The target was an NlpC/P60 domain-containing protein, possibly a single domain of it.

Target sequence: MVHWSENYIGSPYEMGSADCARLLGKVRKEVFNLPVPEEIEVDRHSSRLKRVGQMADLVAIYGEQTNDPKEGDAVLMICAGRPGHIGVYCEVNNEKCVLHAMENAGMVVLHKIRELDKFFLKVEGYYKWK

Starting minibinder: QSPLSFFVNMEKIIKRLEELEDKMDKVFAKIAKEPSEKLIKEAHKLLDEFVKLYLKGRAEKAAQ

A model of the two together, with the target as the first chain:
Amino acid sequence: MVHWSENYIGSPYEMGSADCARLLGKVRKEVFNLPVPEEIEVDRHSSRLKRVGQMADLVAIYGEQTNDPKEGDAVLMICAGRPGHIGVYCEVNNEKCVLHAMENAGMVVLHKIRELDKFFLKVEGYYKWK
Amino acid sequence: QSPLSFFVNMEKIIKRLEELEDKMDKVFAKIAKEPSEKLIKEAHKLLDEFVKLYLKGRAEKAAQ
Repeated sequence: MVHWSENYIGSPYEMGSADCARLLGKVRKEVFNLPVPEEIEVDRHSSRLKRVGQMADLVAIYGEQTNDPKEGDAVLMICAGRPGHIGVYCEVNNEKCVLHAMENAGMVVLHKIRELDKFFLKVEGYYKWK
Repeated sequence: QSPLSFFVNMEKIIKRLEELEDKMDKVFAKIAKEPSEKLIKEAHKLLDEFVKLYLKGRAEKAAQ
């Protein structure tokens, strides 16, 4: 049986139309039949102070932090020193994974969570939708 | 902590976070050209420092 994440791996990355946040919304709608959250966008005109942790604050409006994620839950990450990266929690062959659209890869990729440090990724937290 | 002290502390944190981002960008550019164990260890050290400081900033913002 083919895991649902296979339909997304290799999809091209495009800022604003096919980025990390939009992948999360797309998967939740198409695979899990959940509502697509209102567009999550950072305020580029806010002071630098307000932008610290802005994505985590936005995700927390729509979700609850959990230490026990389920498939389709959000994975908030710091990517190579850039906070605000987000992916979709998956379980493939009893392995905990994250499906995410990466700008530097140019596409959607699937990574084992236990191997994220090899890619200079750090999990900041997991969020289930309210 | 006073509102003025909070803003001074947060500006200091943000400035350092930006410095760490610049350093990491330079190290990653070098890794892309010629990877080495030394550069990879440096990148991890910078990332660890960034994560610790970022989480400190998150905590201070939440306490305001």

All structures and binding effects described here were predicted by computation, not measured.

## E21Q in helix 1

Following E21Q, the target was predicted to be bound better than by the starting design. The binder's Glu21 had only grazed the target's Gly81 and Arg82. Glutamine hydrogen-bonded to the Gly81 backbone and lay against Arg82, although binder Phe6 lost contact with target Leu49. An amide can donate a hydrogen bond to a backbone carbonyl where a carboxylate cannot, which probably explained the gain. This mutant became the reference for the next swap.

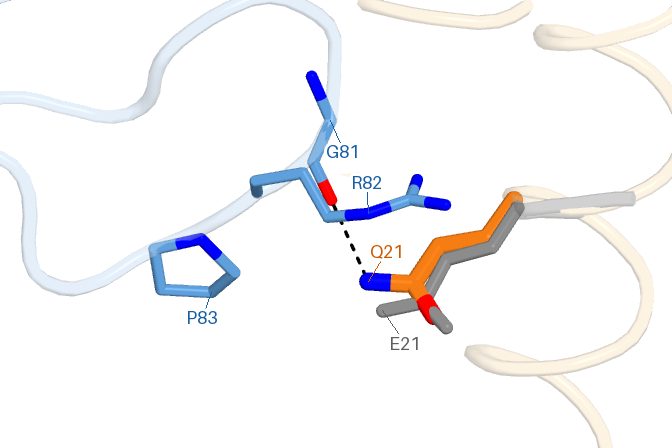
E21Q beside target Gly81, Arg82 and Pro83, with the old side chain gray, the new one orange and target residues blue. Throughout, dashed lines are the polar contacts of just the one model drawn; the description keeps to bonds found in a majority of the models.

## Y54F in helix 2

With Y54F applied, predicted binding was sharply reduced. The binder's Tyr54 had rested against target Gly53, Ile78, Pro83 and Glu124 and hydrogen-bonded to Glu124. Phenylalanine kept most of the packing but lost that bond and the Gly53 contact. Binder Arg58 also left Gly53, and Lys61 lost its backbone bonds to target Lys50 and Val52. The hydroxyl therefore seemed to help position this whole end of the helix, and tyrosine stayed.

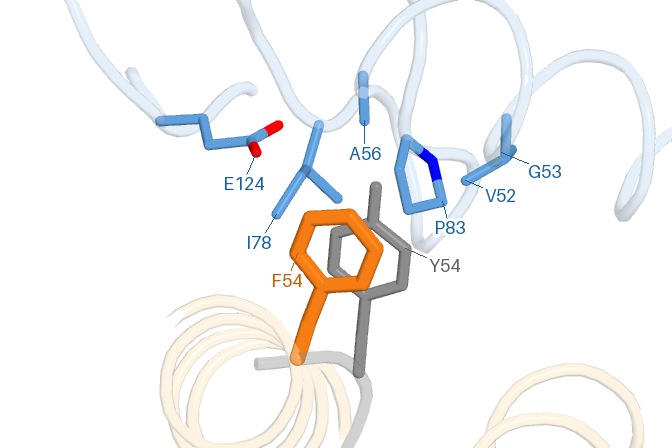
Y54F with target Gly53, Ile78, Pro83 and Glu124.

## A43L in helix 2

A43L strongly destabilized the modelled complex and was dropped. Alanine and leucine both touched the target's Phe120, and the mutant even added contacts, from binder Met24 to target Ala80 and from binder Ile40 to Phe120. These did not account for the loss. Leucine may have been too bulky for the space between the binder's helices and the target's ring.

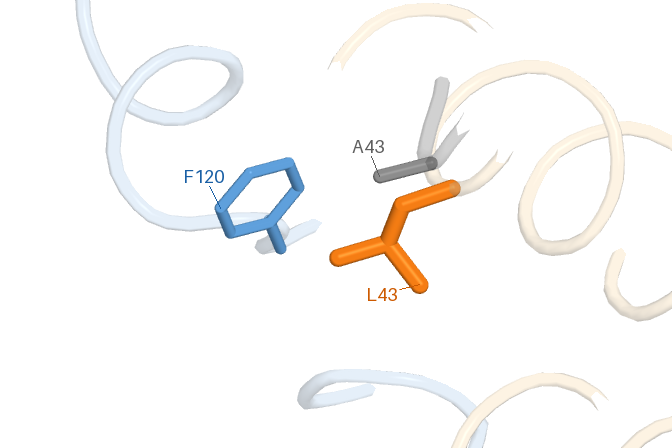
A43L next to target Phe120.

## F28I in helix 1

The predicted effect of F28I on target engagement was negligible. The binder's Phe28 had covered target Ala80 and Phe120, whereas the shorter isoleucine hardly reached either. Binder Met24 picked up a contact with Ala80, perhaps compensating. The aromatic ring appeared dispensable, but with nothing gained the reference kept it.

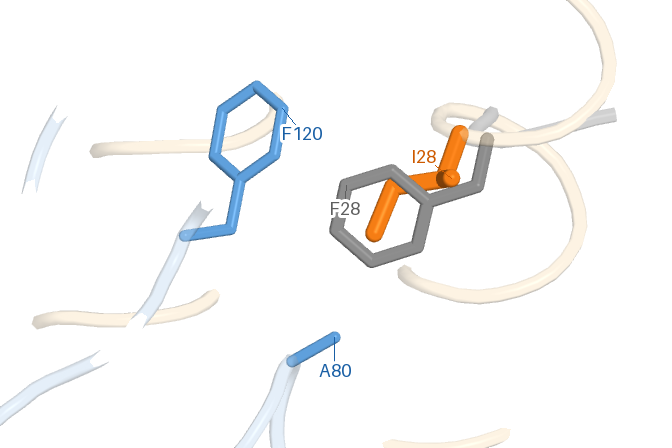
F28I facing target Ala80 and Phe120.

## D48H in helix 2

Following D48H, the target was expected to be bound far more weakly than by the reference. The binder's Asp48 had formed a salt bridge with target Lys122. Histidine removed the negative charge and added a ring, but the mutant could not be placed reliably on the target, so its contacts offered no explanation. The swap was discarded.

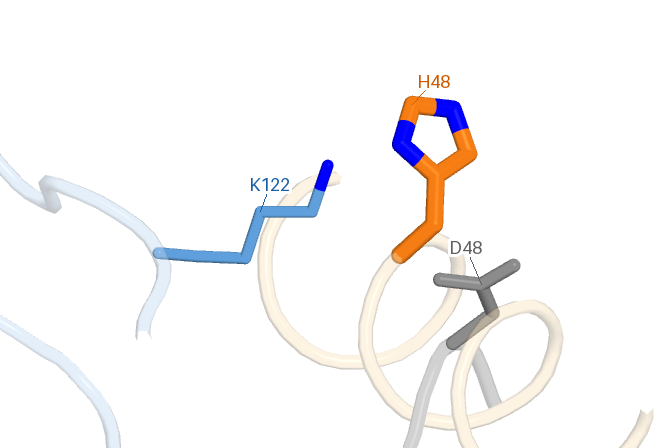
D48H near target Lys122.

## D25E in helix 1

With D25E applied, computed binding was reduced. The binder's Asp25 had been salt-bridged to target Arg82. Glutamate carried the same charge yet only brushed the arginine, and binder Gln21 stopped packing against it too. The extra methylene presumably put the carboxylate in the wrong place for this pairing, and aspartate was retained.

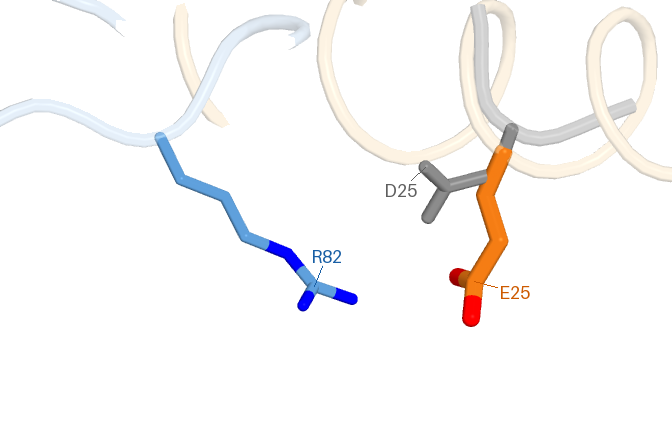
D25E beside target Arg82.

## D48Y in helix 2

D48Y greatly destabilized the predicted complex and was not kept. Tyrosine put a large, neutral ring where the binder's aspartate had paired with target Lys122. As with histidine, no trustworthy binding arrangement emerged, leaving lost charge and added bulk as equally possible causes.

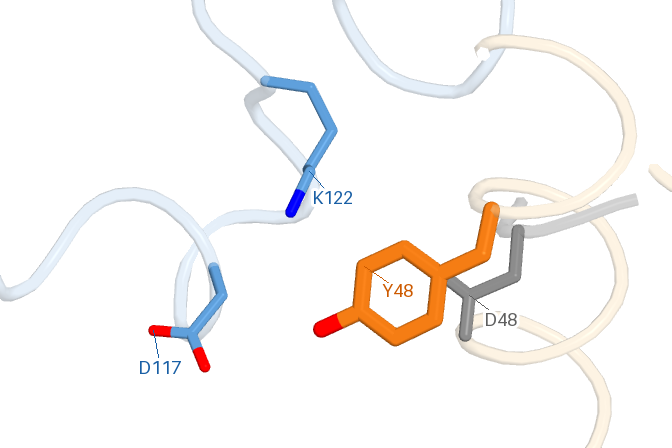
D48Y with target Asp117 and Lys122.

## K61M in helix 2

K61M lowered predicted target engagement relative to the reference. The binder's Lys61 had hydrogen-bonded to the backbone of target Lys50 and Val52 and formed a salt bridge with Asp57. Methionine, similar in length but without the amino group, settled against target Leu49 instead. Binder Tyr54 lost its Gly53 contact and Glu124 hydrogen bond, and Gln21 its packing on Arg82. A hydrophobic contact was apparently a poor substitute for this polar anchor, so lysine stayed.

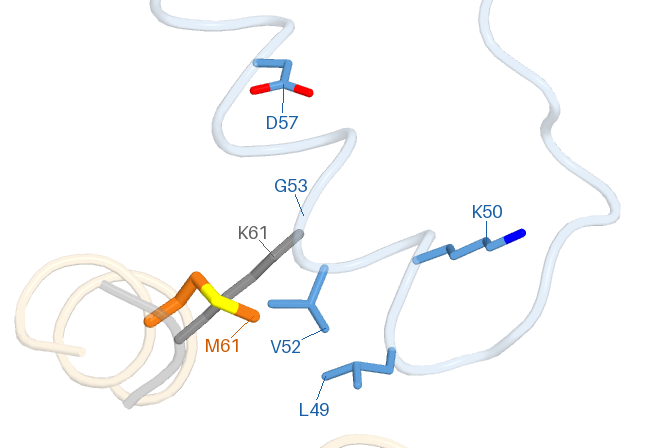
K61M among target Leu49, Lys50, Val52 and Asp57.

## R58T in helix 2

Following R58T, the target was predicted to be held less well than by the reference. The binder's Arg58 had lain against target Gly53 and formed a salt bridge with Glu124. Short, uncharged threonine made only marginal contact with Val52 and Glu124. In helix 1, Phe7, Met10 and Ile14 lost their packing on target Leu49, Val52 and Arg48, respectively. Arginine's reach and charge seemed to help seat both helices, and the swap was rejected.

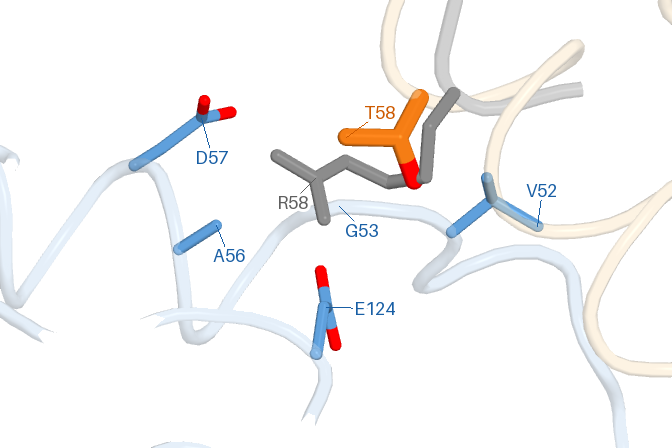
R58T with target Val52, Gly53 and Glu124.

## I31P in helix 1

With I31P applied, modelled binding fell steeply. Neither residue made a lasting contact with the target, so the effect was probably indirect: proline lacks the backbone NH that a helix needs and may have distorted helix 1. Binder Phe7 and Met10 came away from the target's Leu49/Val52 patch. Binder Gln21 and Asp22 now engaged target Arg48, and Leu47 met Ala80, suggesting a shifted binder. Isoleucine was kept.

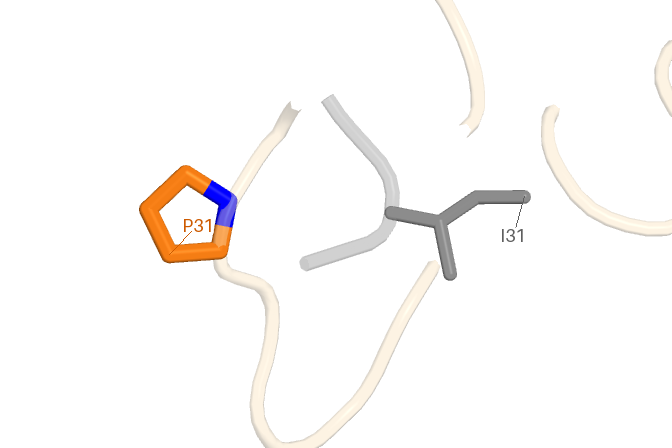
I31P with the old binder laid onto the new pose and no target residue close enough to draw.

## D48F in helix 2

D48F severely destabilized the computed complex and was also set aside. Phenylalanine could not reproduce the binder's salt bridge to target Lys122, and its placement was again too uncertain to interpret. Histidine, tyrosine and phenylalanine all combined a ring with loss of the negative charge, so these mutants could not separate the two effects.

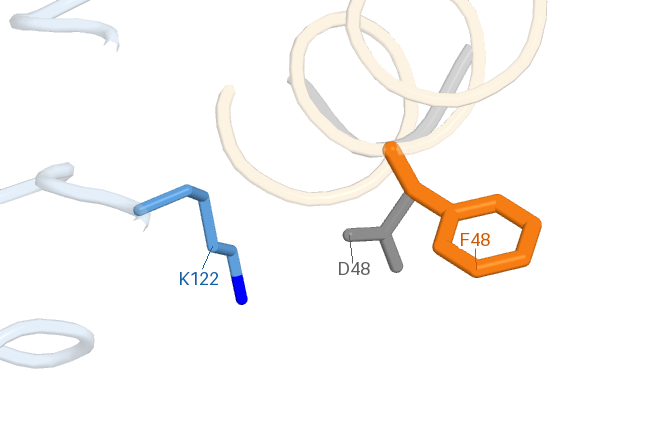
D48F near target Lys122.

## R58Y in helix 2

Predicted target engagement with R58Y was far below that of the reference. Tyrosine gave up the arginine's contacts with target Gly53 and Glu124 and lay against Met55 and Ala56 instead. Binder Phe7 and Met10 lost target Leu49, and Ile14 lost Val52. Threonine and tyrosine had both removed the salt bridge and loosened helix 1, suggesting that size alone could not replace a long, positive side chain. Arg58 remained.

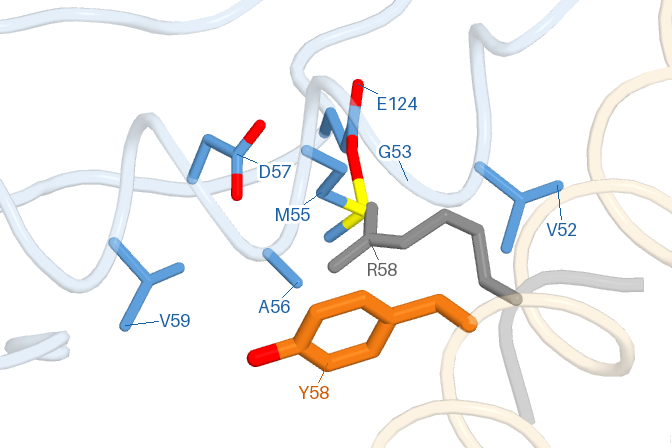
R58Y with target Gly53, Met55, Ala56 and Glu124.

## L55F in helix 2

Following L55F, the target was expected to be bound better than by the reference. The binder's Leu55 had scarcely reached target Glu124, while phenylalanine packed against it. Binder Arg58 also closed on Glu124, Tyr54 exchanged packing on Gly53 for a hydrogen bond to its backbone, and Phe6 regained target Leu49, although Val51 lost Ile78. The larger ring plausibly filled spare room over the target's strand. This mutant, carrying E21Q and L55F, became the reference.

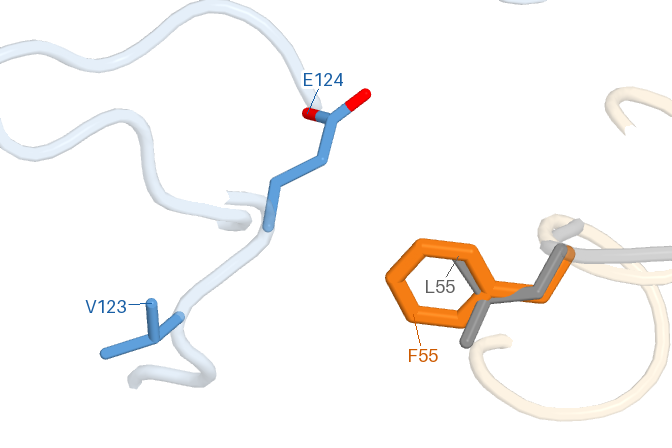
L55F against target Val123 and Glu124.

## L47F in helix 2

With L47F applied, predicted binding was roughly maintained. The binder's Leu47 had touched target Phe120 and Lys122, and phenylalanine extended this to Ala80 and Leu121. Binder Met24 reached Ala80 and Phe55 reached Lys122, but the salt bridge from Asp48 to Lys122 disappeared. Gains and losses may have cancelled, and the reference kept leucine.

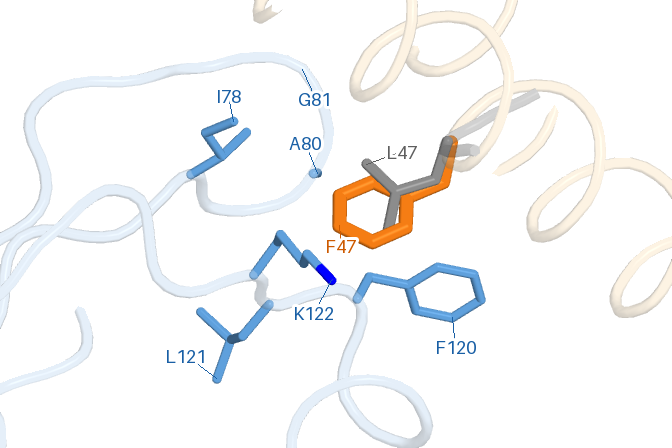
L47F with target Ala80, Phe120, Leu121 and Lys122.

## V51Y in helix 2

V51Y stabilized the modelled complex. In the reference, the binder's Val51 had touched only target Lys122. Tyrosine spanned both Ile78 and Lys122, probably helping by covering their nonpolar carbons, and binder Tyr54 gained packing on target Val52. Binder Leu47 lost its Lys122 contact and Asp48 its salt bridge. That bridge was thus dispensable in this setting, a hint that its loss alone may not have explained the earlier Asp48 mutants. V51Y joined the reference.

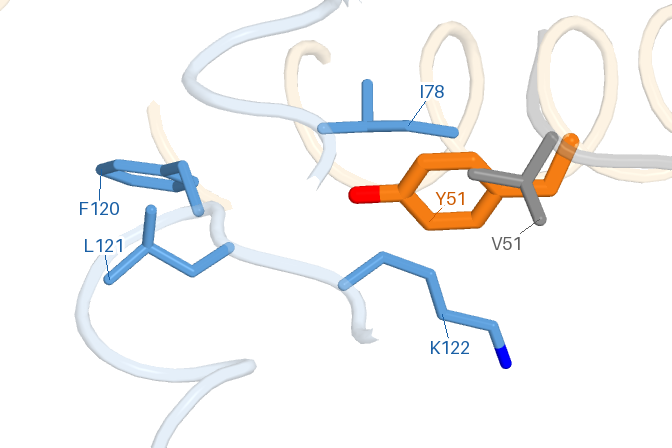
V51Y with target Ile78, Phe120 and Lys122.

## H44Q in helix 2

The computed effect of H44Q on target engagement was minimal. Like the binder's His44, glutamine rested against target Phe120, and it added a hydrogen bond to the Asp117 backbone. Binder Phe55 also reached target Lys122. The new bond may only have repaid the cost of taking the amide out of water, and histidine was retained.

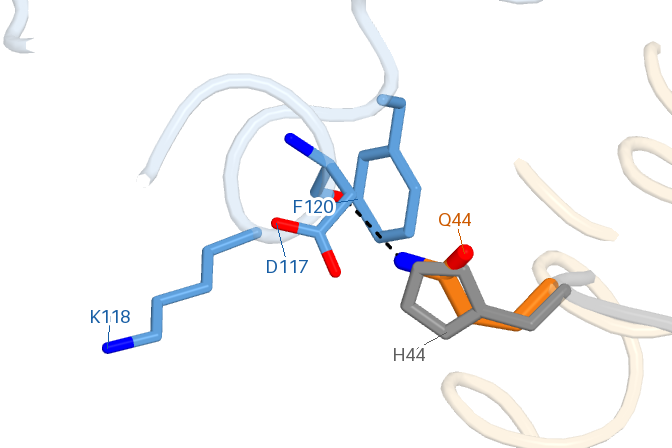
H44Q beside target Asp117, Lys118 and Phe120.

## E11D in helix 1

Following E11D, the target was predicted to be bound about as well as by the reference. The binder's Glu11 had formed a salt bridge with target Arg48, whereas the shorter aspartate made no persistent contact. Binder Phe55 again gained target Lys122. The bridge apparently contributed little, perhaps because binder Glu18 also paired with Arg48. The swap was not adopted.

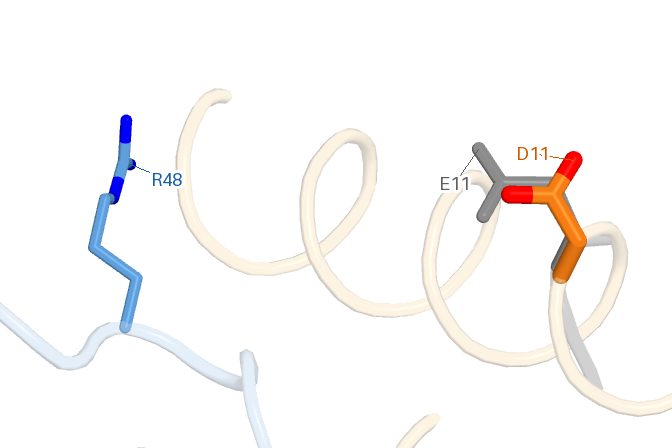
E11D near target Arg48.

## The resulting design

The best design combined E21Q, V51Y and L55F. It was predicted to bind far better than the starting design, with a confidently modelled interface.

Final sequence: QSPLSFFVNMEKIIKRLEELQDKMDKVFAKIAKEPSEKLIKEAHKLLDEFYKLYFKGRAEKAAQ

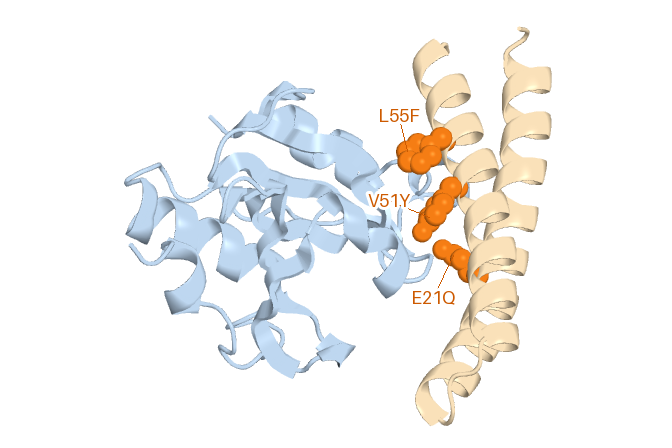
The whole final complex, with the target pale blue, the binder pale orange and the side chains changed by E21Q, V51Y and L55F as orange spheres.

## What the predictions favored

On helix 2, the predictions favored aromatic side chains over the target's Ile78, Pro83, Lys122 and Glu124. Binder Tyr51 and Phe55 each improved on a smaller residue, alongside the untested Phe50. Position 54 needed its tyrosine hydroxyl for Glu124. Long, positive side chains were preferred at 58, also for Glu124, and at 61, for Asp57 and the backbone of Lys50 and Val52.

On helix 1, the predictions favored an amide at 21 and a short acid at 25, facing target Gly81 and Arg82. Binder Phe6, Met10 and Ile14 covered the target's Leu49/Val52 patch, and Glu18 paired with Arg48 and Arg51, though none was varied. Positions 28, 44 and 47 around target Phe120 tolerated the substitutions tried without benefit, as did position 11.

The changes to avoid were extra bulk at 43, rings at 48, proline within helix 1, a longer acid at 25, and removal of the polar groups at 54, 58 or 61. Added contacts alone did not reliably improve predicted binding.